# Reshaping a nanobody against a Desulfomicrobium response regulator

Our target was a response regulator from Desulfomicrobium, possibly a single domain of it: MSANILVIDDEESIRFTFCKFLAEKGNNVCTSKNLLDSLLKMKETIYDVIIVDIILSDGCGFDVLKKVDRNEVETQVIIMTAYPTIETLDMSFEMHAADYIIKPIRQNELISSVNNIIQSKLSLRKKNSQQI

Our starting binder was this 120-residue nanobody: QVQLQESGGGLVQAGGSLRLSCAASGSISSIRNYGWYRQAPGKQRELVAAIVSGSSALYANSVKGRFTISRDNAANTVYLQMNSLKPEDTAVYYCNVKIMGVGGSNEWYWGQGTQVTVSS

Structure prediction before any mutation:
Amino acid sequence: MSANILVIDDEESIRFTFCKFLAEKGNNVCTSKNLLDSLLKMKETIYDVIIVDIILSDGCGFDVLKKVDRNEVETQVIIMTAYPTIETLDMSFEMHAADYIIKPIRQNELISSVNNIIQSKLSLRKKNSQQI
Amino acid sequence: QVQLQESGGGLVQAGGSLRLSCAASGSISSIRNYGWYRQAPGKQRELVAAIVSGSSALYANSVKGRFTISRDNAANTVYLQMNSLKPEDTAVYYCNVKIMGVGGSNEWYWGQGTQVTVSS
Repeated sequence: MSANILVIDDEESIRFTFCKFLAEKGNNVCTSKNLLDSLLKMKETIYDVIIVDIILSDGCGFDVLKKVDRNEVETQVIIMTAYPTIETLDMSFEMHAADYIIKPIRQNELISSVNNIIQSKLSLRKKNSQQI
Repeated sequence: QVQLQESGGGLVQAGGSLRLSCAASGSISSIRNYGWYRQAPGKQRELVAAIVSGSSALYANSVKGRFTISRDNAANTVYLQMNSLKPEDTAVYYCNVKIMGVGGSNEWYWGQGTQVTVSS
């Protein structure tokens, strides 16, 4: 039904805009302005999708990805950046990020990326429950 | 499930060109992220070219200006045009696509690779 989403970016305009776009689609959206706040929120809530900027005022968005078990389907991480490089792209793939998005992103592309992840999670849960 | 088949490798003299092709058994038009990796003997596999977010091309510094990644949805094929080849480009080249939205056990679809050998 609805998903729990965390948006992590030190720019207020990004947090506001992404929250608006995703919440209008029926999701429960929280935001964090830095890495420390995001890690505290992750201890309190299991998020379905986390969208995190690589560059944060107090650290690196890849540290969020490291906190998520890459063999688990419950939490999926989207890496986002205004400064794409082959090195950060490769790292995102090696660490099993669900997507890598370049800012600015169109509203439809953001919503599509998140929805595809949610649908893939639901599909995988159905297969797992049917195998036993 | 998508199956990938690389072709176009071979032996070429330094300064030459090759075009690698990666034919897919399923449609790749909805796939937003794909790329070419290479692995030389005894080296780690490295990403050399990628298209991300459906349209943005990124290149490793070692190939920037010489390699061009593209795709042709009608031919269901991903390409790597390699110009001004150098002996250090010698490697097995693998194409790779990521199916968007696959969570958890994100298994990238890989081809079996095609050998590129650049002689001096």

Let's look first at the site, numbering each chain sequentially rather than by an antibody scheme. The target offered a greasy patch, formed by helix residues Ile86, Leu89 and Phe93 with nearby Pro84 and Tyr100. The nanobody covered it with Leu47, Val52, Leu58 and Trp108. Its Tyr37 hydrogen-bonded to target Asp90, its Arg32 formed a salt bridge with target Asp99, and its CDR3 loop reached target Ser120.

All structures and outcomes here were computed, so experiments might tell a different story.

## 1. Asn33→Gln, Tyr59→Phe, Gly101→Arg and Gly103→Ala

We begin with Asn33→Gln, Tyr59→Phe, Gly101→Arg and Gly103→Ala, which together left predicted binding about unchanged. In CDR1, residue 33 exchanged target Phe93 and Asp99 for Leu89. In CDR3, residue 101 traded a hydrogen bond to target Ser120 for one to the Arg70 backbone. The other two positions hardly participated, and we kept the starting design.

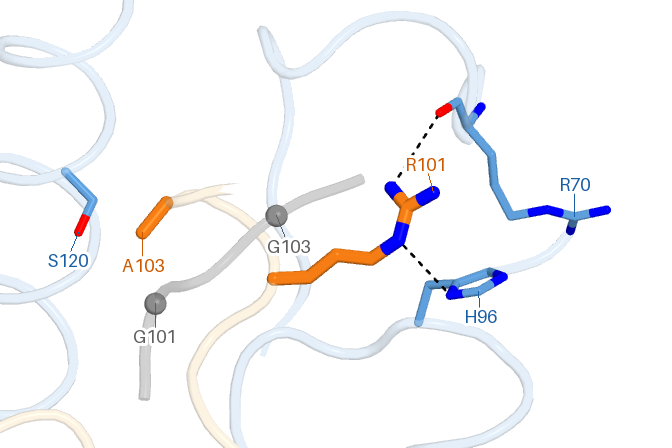
Gly101→Arg and Gly103→Ala near target Arg70, His96 and Ser120, with the old binder overlaid on the new pose (old side chains gray, new orange, target blue). In every panel, a dashed line is a polar contact in that particular model; the text counts only contacts that most of the models share.

## 2. Ala50→Leu, Lys98→Val, Gly103→Asn and Trp108→Tyr

The combination of Ala50→Leu, Lys98→Val, Gly103→Asn and Trp108→Tyr was strongly disfavored by the calculation. Lys98 had bonded to the target backbone at Ala97 and Ala98, and Trp108 had rested on Phe93. The variant had no reliable docking arrangement, so we couldn't single out a culprit.

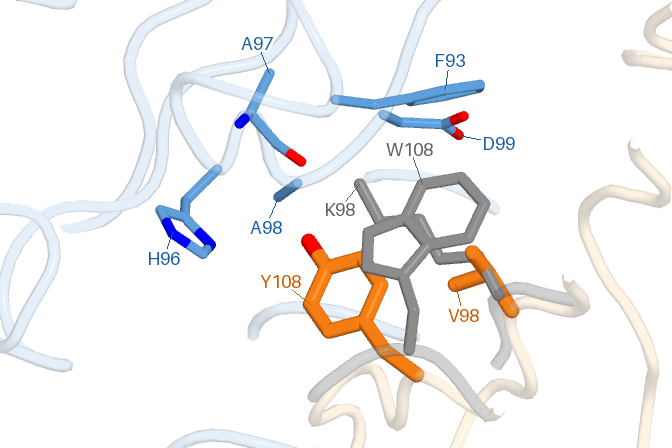
Trp108→Tyr and Lys98→Val, overlaid on the earlier pose near target Phe93, Ala97 and Ala98.

## 3. Lys98→Asp

Lys98→Asp made little difference to predicted binding. This CDR3 charge reversal removed both of those backbone bonds, while binder Arg32 left its salt bridge for the target's Ala98 backbone. Apparently the lysine's bonds were replaceable.

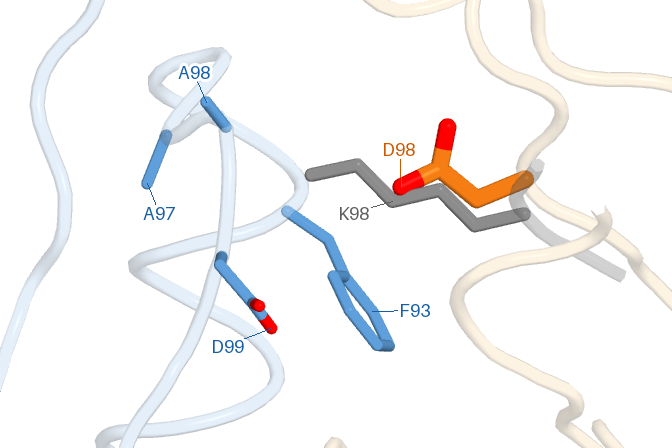
Lys98→Asp beside target Phe93, Ala97, Ala98 and Asp99.

## 4. Val52→Ile

The calculation was indifferent to Val52→Ile. The larger CDR2 side chain held on to target Leu89 and Tyr100 and added Ile102, but that extra reach brought no clear gain.

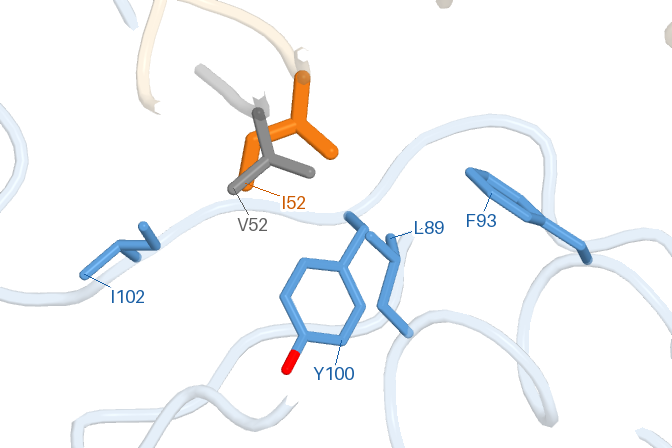
Val52→Ile among target Leu89, Phe93, Tyr100 and Ile102.

## 5. Gly101→Leu

With Gly101→Leu, predicted binding again stayed level. The glycine's backbone bond to target Ser120 disappeared, and leucine found no lasting partner. The nanobody shifted, losing contacts with target Phe93 and Ala97, and the contacts don't explain why that cost so little.

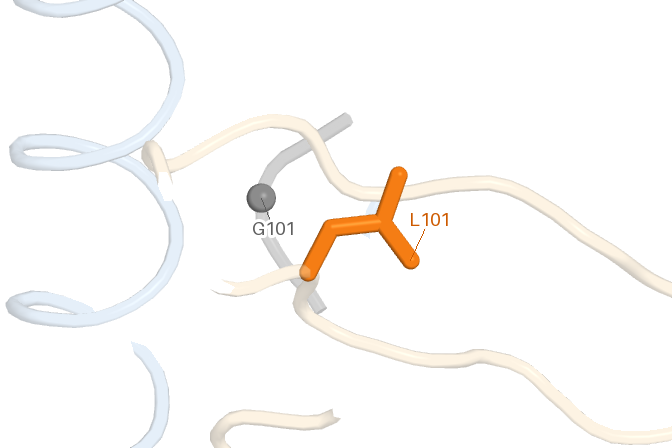
Gly101→Leu, with the old binder overlaid on the new pose and no target residue close enough to draw.

## 6. Val52→Leu

Val52→Leu was predicted to strengthen binding, and became the best design so far. Leucine lay against target Leu89 and Ile102, where valine had met Leu89 and Tyr100. Binder Leu47 lost its contact with Leu89, and Ser53 its bond to the Tyr100 backbone. So why the gain? Perhaps leucine, branching farther from the backbone than valine or isoleucine, fitted this hydrophobic surface more comfortably.

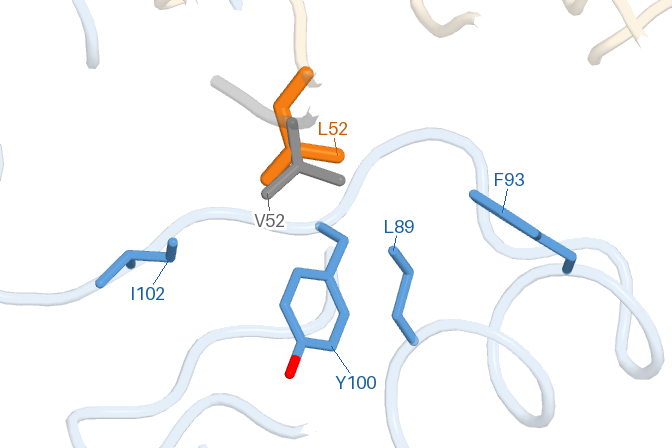
Val52→Leu among target Leu89, Phe93, Tyr100 and Ile102.

## 7. Ser30→Asn

Added to the Leu52 design, Ser30→Asn was neither favored nor disfavored. Serine, in CDR1, had no regular partner, and asparagine only grazed target Asn116. We left it out.

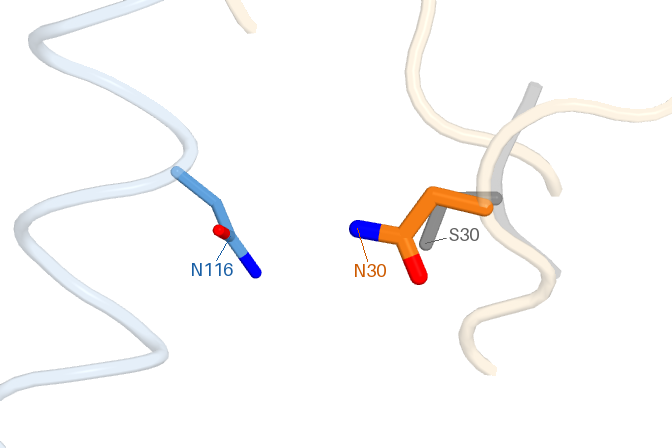
Ser30→Asn near target Asn116.

## 8. Arg32→Tyr

The calculation disfavored Arg32→Tyr. In the Leu52 design this CDR1 arginine had no stable contact, and tyrosine merely brushed target Ala98. Contacts therefore explained little, though a positive charge near target Asp99 may have helped.

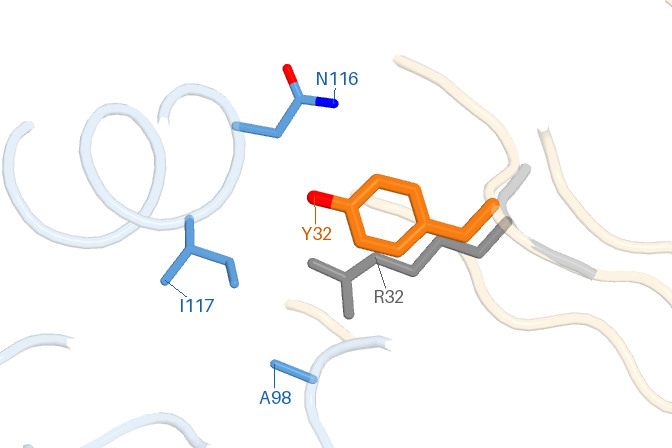
Arg32→Tyr near target Ala98, Asn116 and Ile117.

## 9. Arg32→Asn, Asn33→Gly, Leu52→Asp and Leu58→Ile

Together, Arg32→Asn, Asn33→Gly, Leu52→Asp and Leu58→Ile were predicted to weaken binding severely. Asn33 had touched target Phe93, and the two leucines had covered Pro84, Ile86, Leu89 and Ile102. Now no convincing pose emerged. Burying aspartate against that greasy surface would plausibly be costly, but the mutation wasn't tested alone.

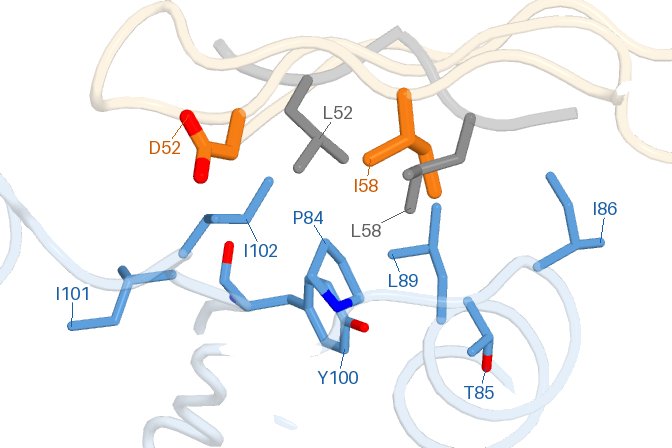
Leu58→Ile and Leu52→Asp near target Pro84, Ile86, Leu89 and Ile102.

## 10. Tyr59→Asp

Tyr59→Asp was predicted to weaken binding. Both side chains only skimmed target Ile86, so the contacts offered no explanation. An aromatic ring might support CDR2, which would fit phenylalanine being tolerated in round 1.

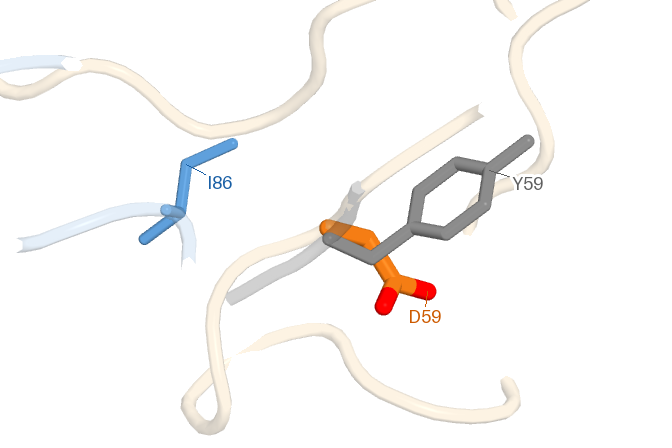
Tyr59→Asp beside target Ile86.

## 11. Ala50→Ser, Tyr59→Asn, Lys98→Tyr and Gly104→Asn

Next came Ala50→Ser, Tyr59→Asn, Lys98→Tyr and Gly104→Asn, a set the calculation disfavored. Ser50 settled against target Leu89, and Tyr98 kept the lysine's contact with Phe93 in this design while bonding to the Ala97 backbone. However, residue 104 lost a backbone bond to target Ser120, and residue 59 again lost its ring. Either could have contributed.

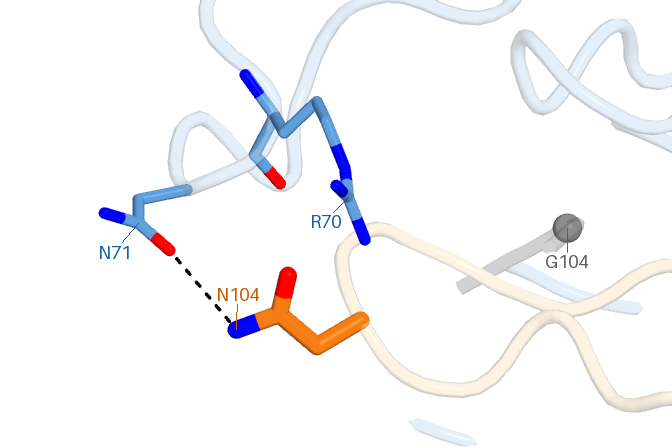
Gly104→Asn near target Arg70 and Asn71, with the old binder overlaid on the new pose.

## 12. Ser30→Asn, Gly104→Leu, Asn106→Ile and Trp108→Phe

Ser30→Asn, Gly104→Leu, Asn106→Ile and Trp108→Phe were jointly favored by the calculation, and all joined Leu52 in the best design so far.

Notice what happened along CDR3. Where glycine had offered a backbone bond, Leu104 lay across target Ser120, Lys121 and Leu124, its own backbone bonding to Gln76. Ile106 exchanged a hydrogen bond for packing against target Phe93 and Ala98, and Phe108 stayed on Phe93. In CDR1, Asn30 and Arg32 both bonded to target Asn116.

Greater hydrophobic burial was a plausible cause, though no single mutation could take credit. Remember that Ser30→Asn alone had made no clear difference.

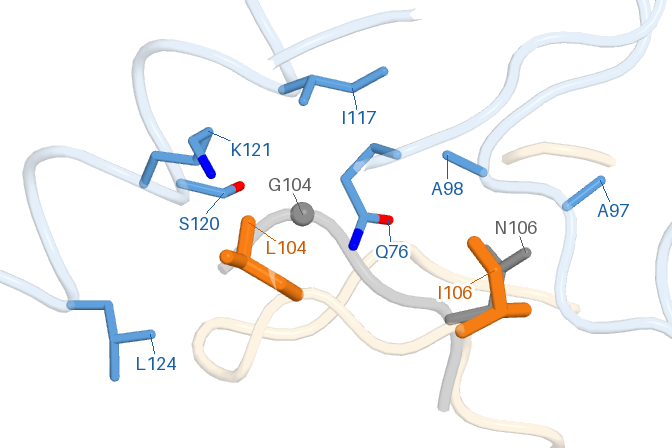
Gly104→Leu and Asn106→Ile against target Gln76, Ala98, Ser120, Lys121 and Leu124.

## 13. Leu58→Trp

Predicted binding weakened sharply with Leu58→Trp. This CDR2 residue kept target Pro84 but exchanged Leu89 for Ile102. Farther away, binder Asn30 slipped from target Asn116 to Ser120. The bulky ring probably pushed the whole interface out of register.

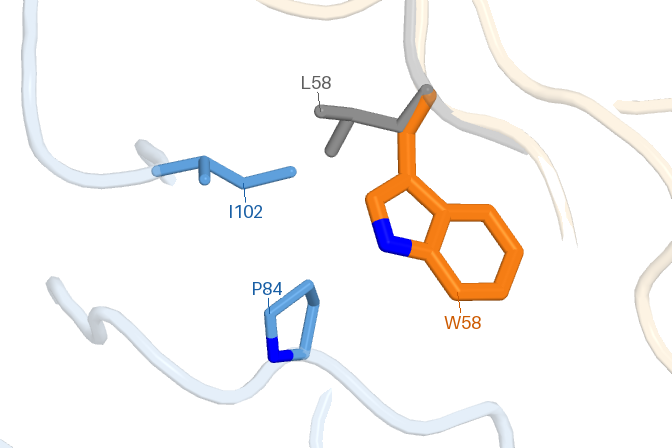
Leu58→Trp near target Pro84 and Ile102, with the old binder overlaid on the new pose.

## 14. Leu52→Tyr

Leu52→Tyr was disfavored by the calculation. By now the leucine touched target Leu89, Tyr100 and Ile102, and tyrosine lost Tyr100. A flat ring with a hydroxyl seemed a poorer fit here than a compact aliphatic side chain.

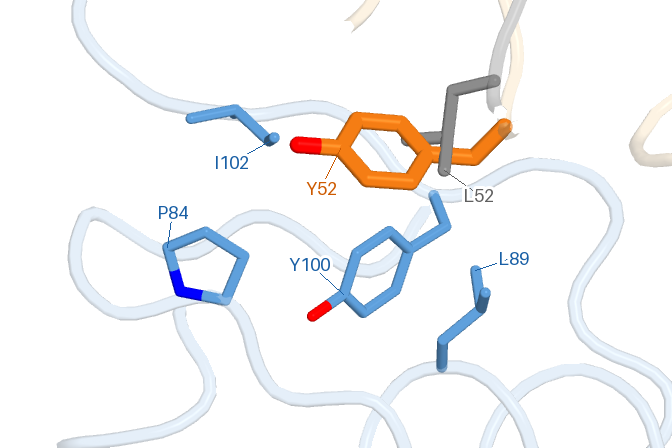
Leu52→Tyr among target Pro84, Leu89, Tyr100 and Ile102.

## 15. Leu52→Ile, Ser56→Arg, Ile106→Phe and Phe108→Ala

As a group, Leu52→Ile, Ser56→Arg, Ile106→Phe and Phe108→Ala were predicted to weaken binding. Ile52 kept its partners, Arg56 leaned on target Ile102, and Phe106 added target Asp99. But Ala108 no longer reached target Phe93, binder Arg32 also left that ring, and Asn30 let go of Asn116. Thinner coverage of Phe93 was one possible cause, although binder Asn33 moved onto it.

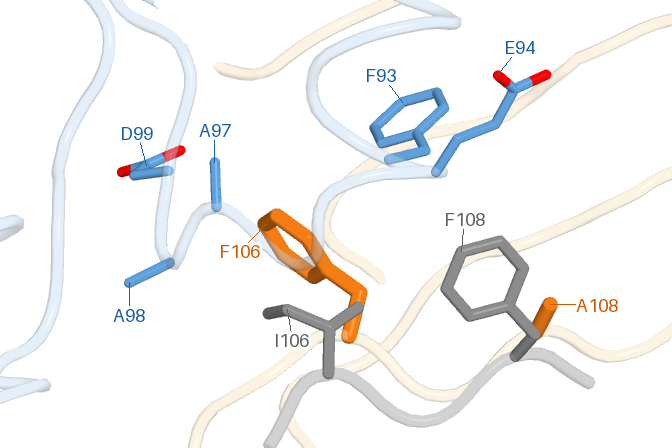
Ile106→Phe and Phe108→Ala around target Phe93, Glu94, Ala98 and Asp99.

## 16. Lys98→Val

Lys98→Val was predicted to strengthen binding over the round 12 design, and we kept it. Like lysine, valine rested against target Phe93. Binder Ile106 moved from target Ala98 to His96 and Ala97, while Leu104 lost its bond to Gln76. A small, uncharged side chain may have suited the now greasier surroundings. This mutation also belonged to the disfavored set of round 2, so a group's outcome need not apply to each member.

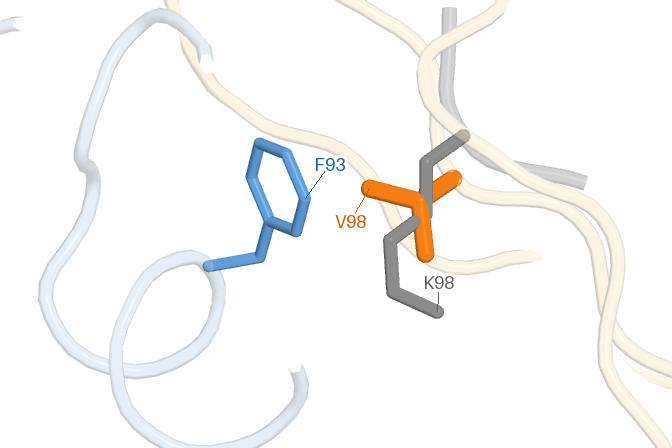
Lys98→Val against target Phe93.

## What this target wants from a binder

Here is the best design overall: QVQLQESGGGLVQAGGSLRLSCAASGSISNIRNYGWYRQAPGKQRELVAAILSGSSALYANSVKGRFTISRDNAANTVYLQMNSLKPEDTAVYYCNVVIMGVGLSIEFYWGQGTQVTVSS

It carried Ser30→Asn, Val52→Leu, Lys98→Val, Gly104→Leu, Asn106→Ile and Trp108→Phe. The calculation strongly favored it over the start and placed its interface with confidence.

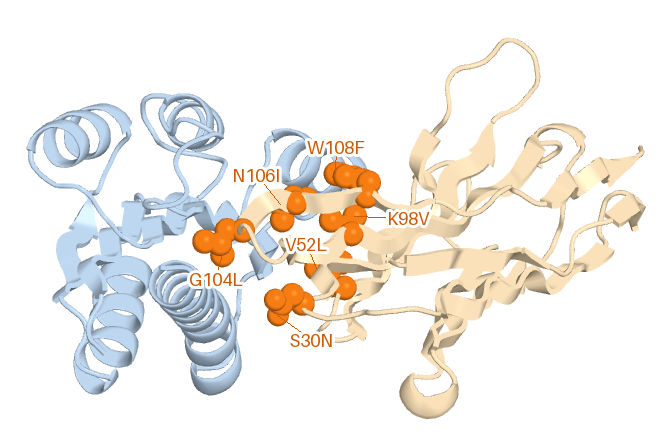
The final complex, with the target pale blue, the binder pale orange and side chains that differ from the start as orange spheres.

So, what should you take away? The predictions favored medium-sized aliphatic side chains on the greasy patch, with binder Leu47, Leu52 and Leu58 covering target Pro84, Ile86, Leu89, Tyr100 and Ile102. They also favored surrounding target Phe93 with hydrophobic residues, here Val98, Ile106 and Phe108. As part of a group, Leu104 extended the packing to the helix bearing target Leu124.

Polar partners completed the modelled interface: binder Tyr37 for target Asp90, Arg32 for Asp99 and Asn116, and Asn30 for Asn116.

The predictions argued against large rings at binder positions 52 and 58, tyrosine at 32 and aspartate at 59. Less certainly, since these came in groups, they discouraged a charge at 52 or removing the ring at 108. Above all, they favored hydrophobic side chains that fitted, even at the cost of a hydrogen bond.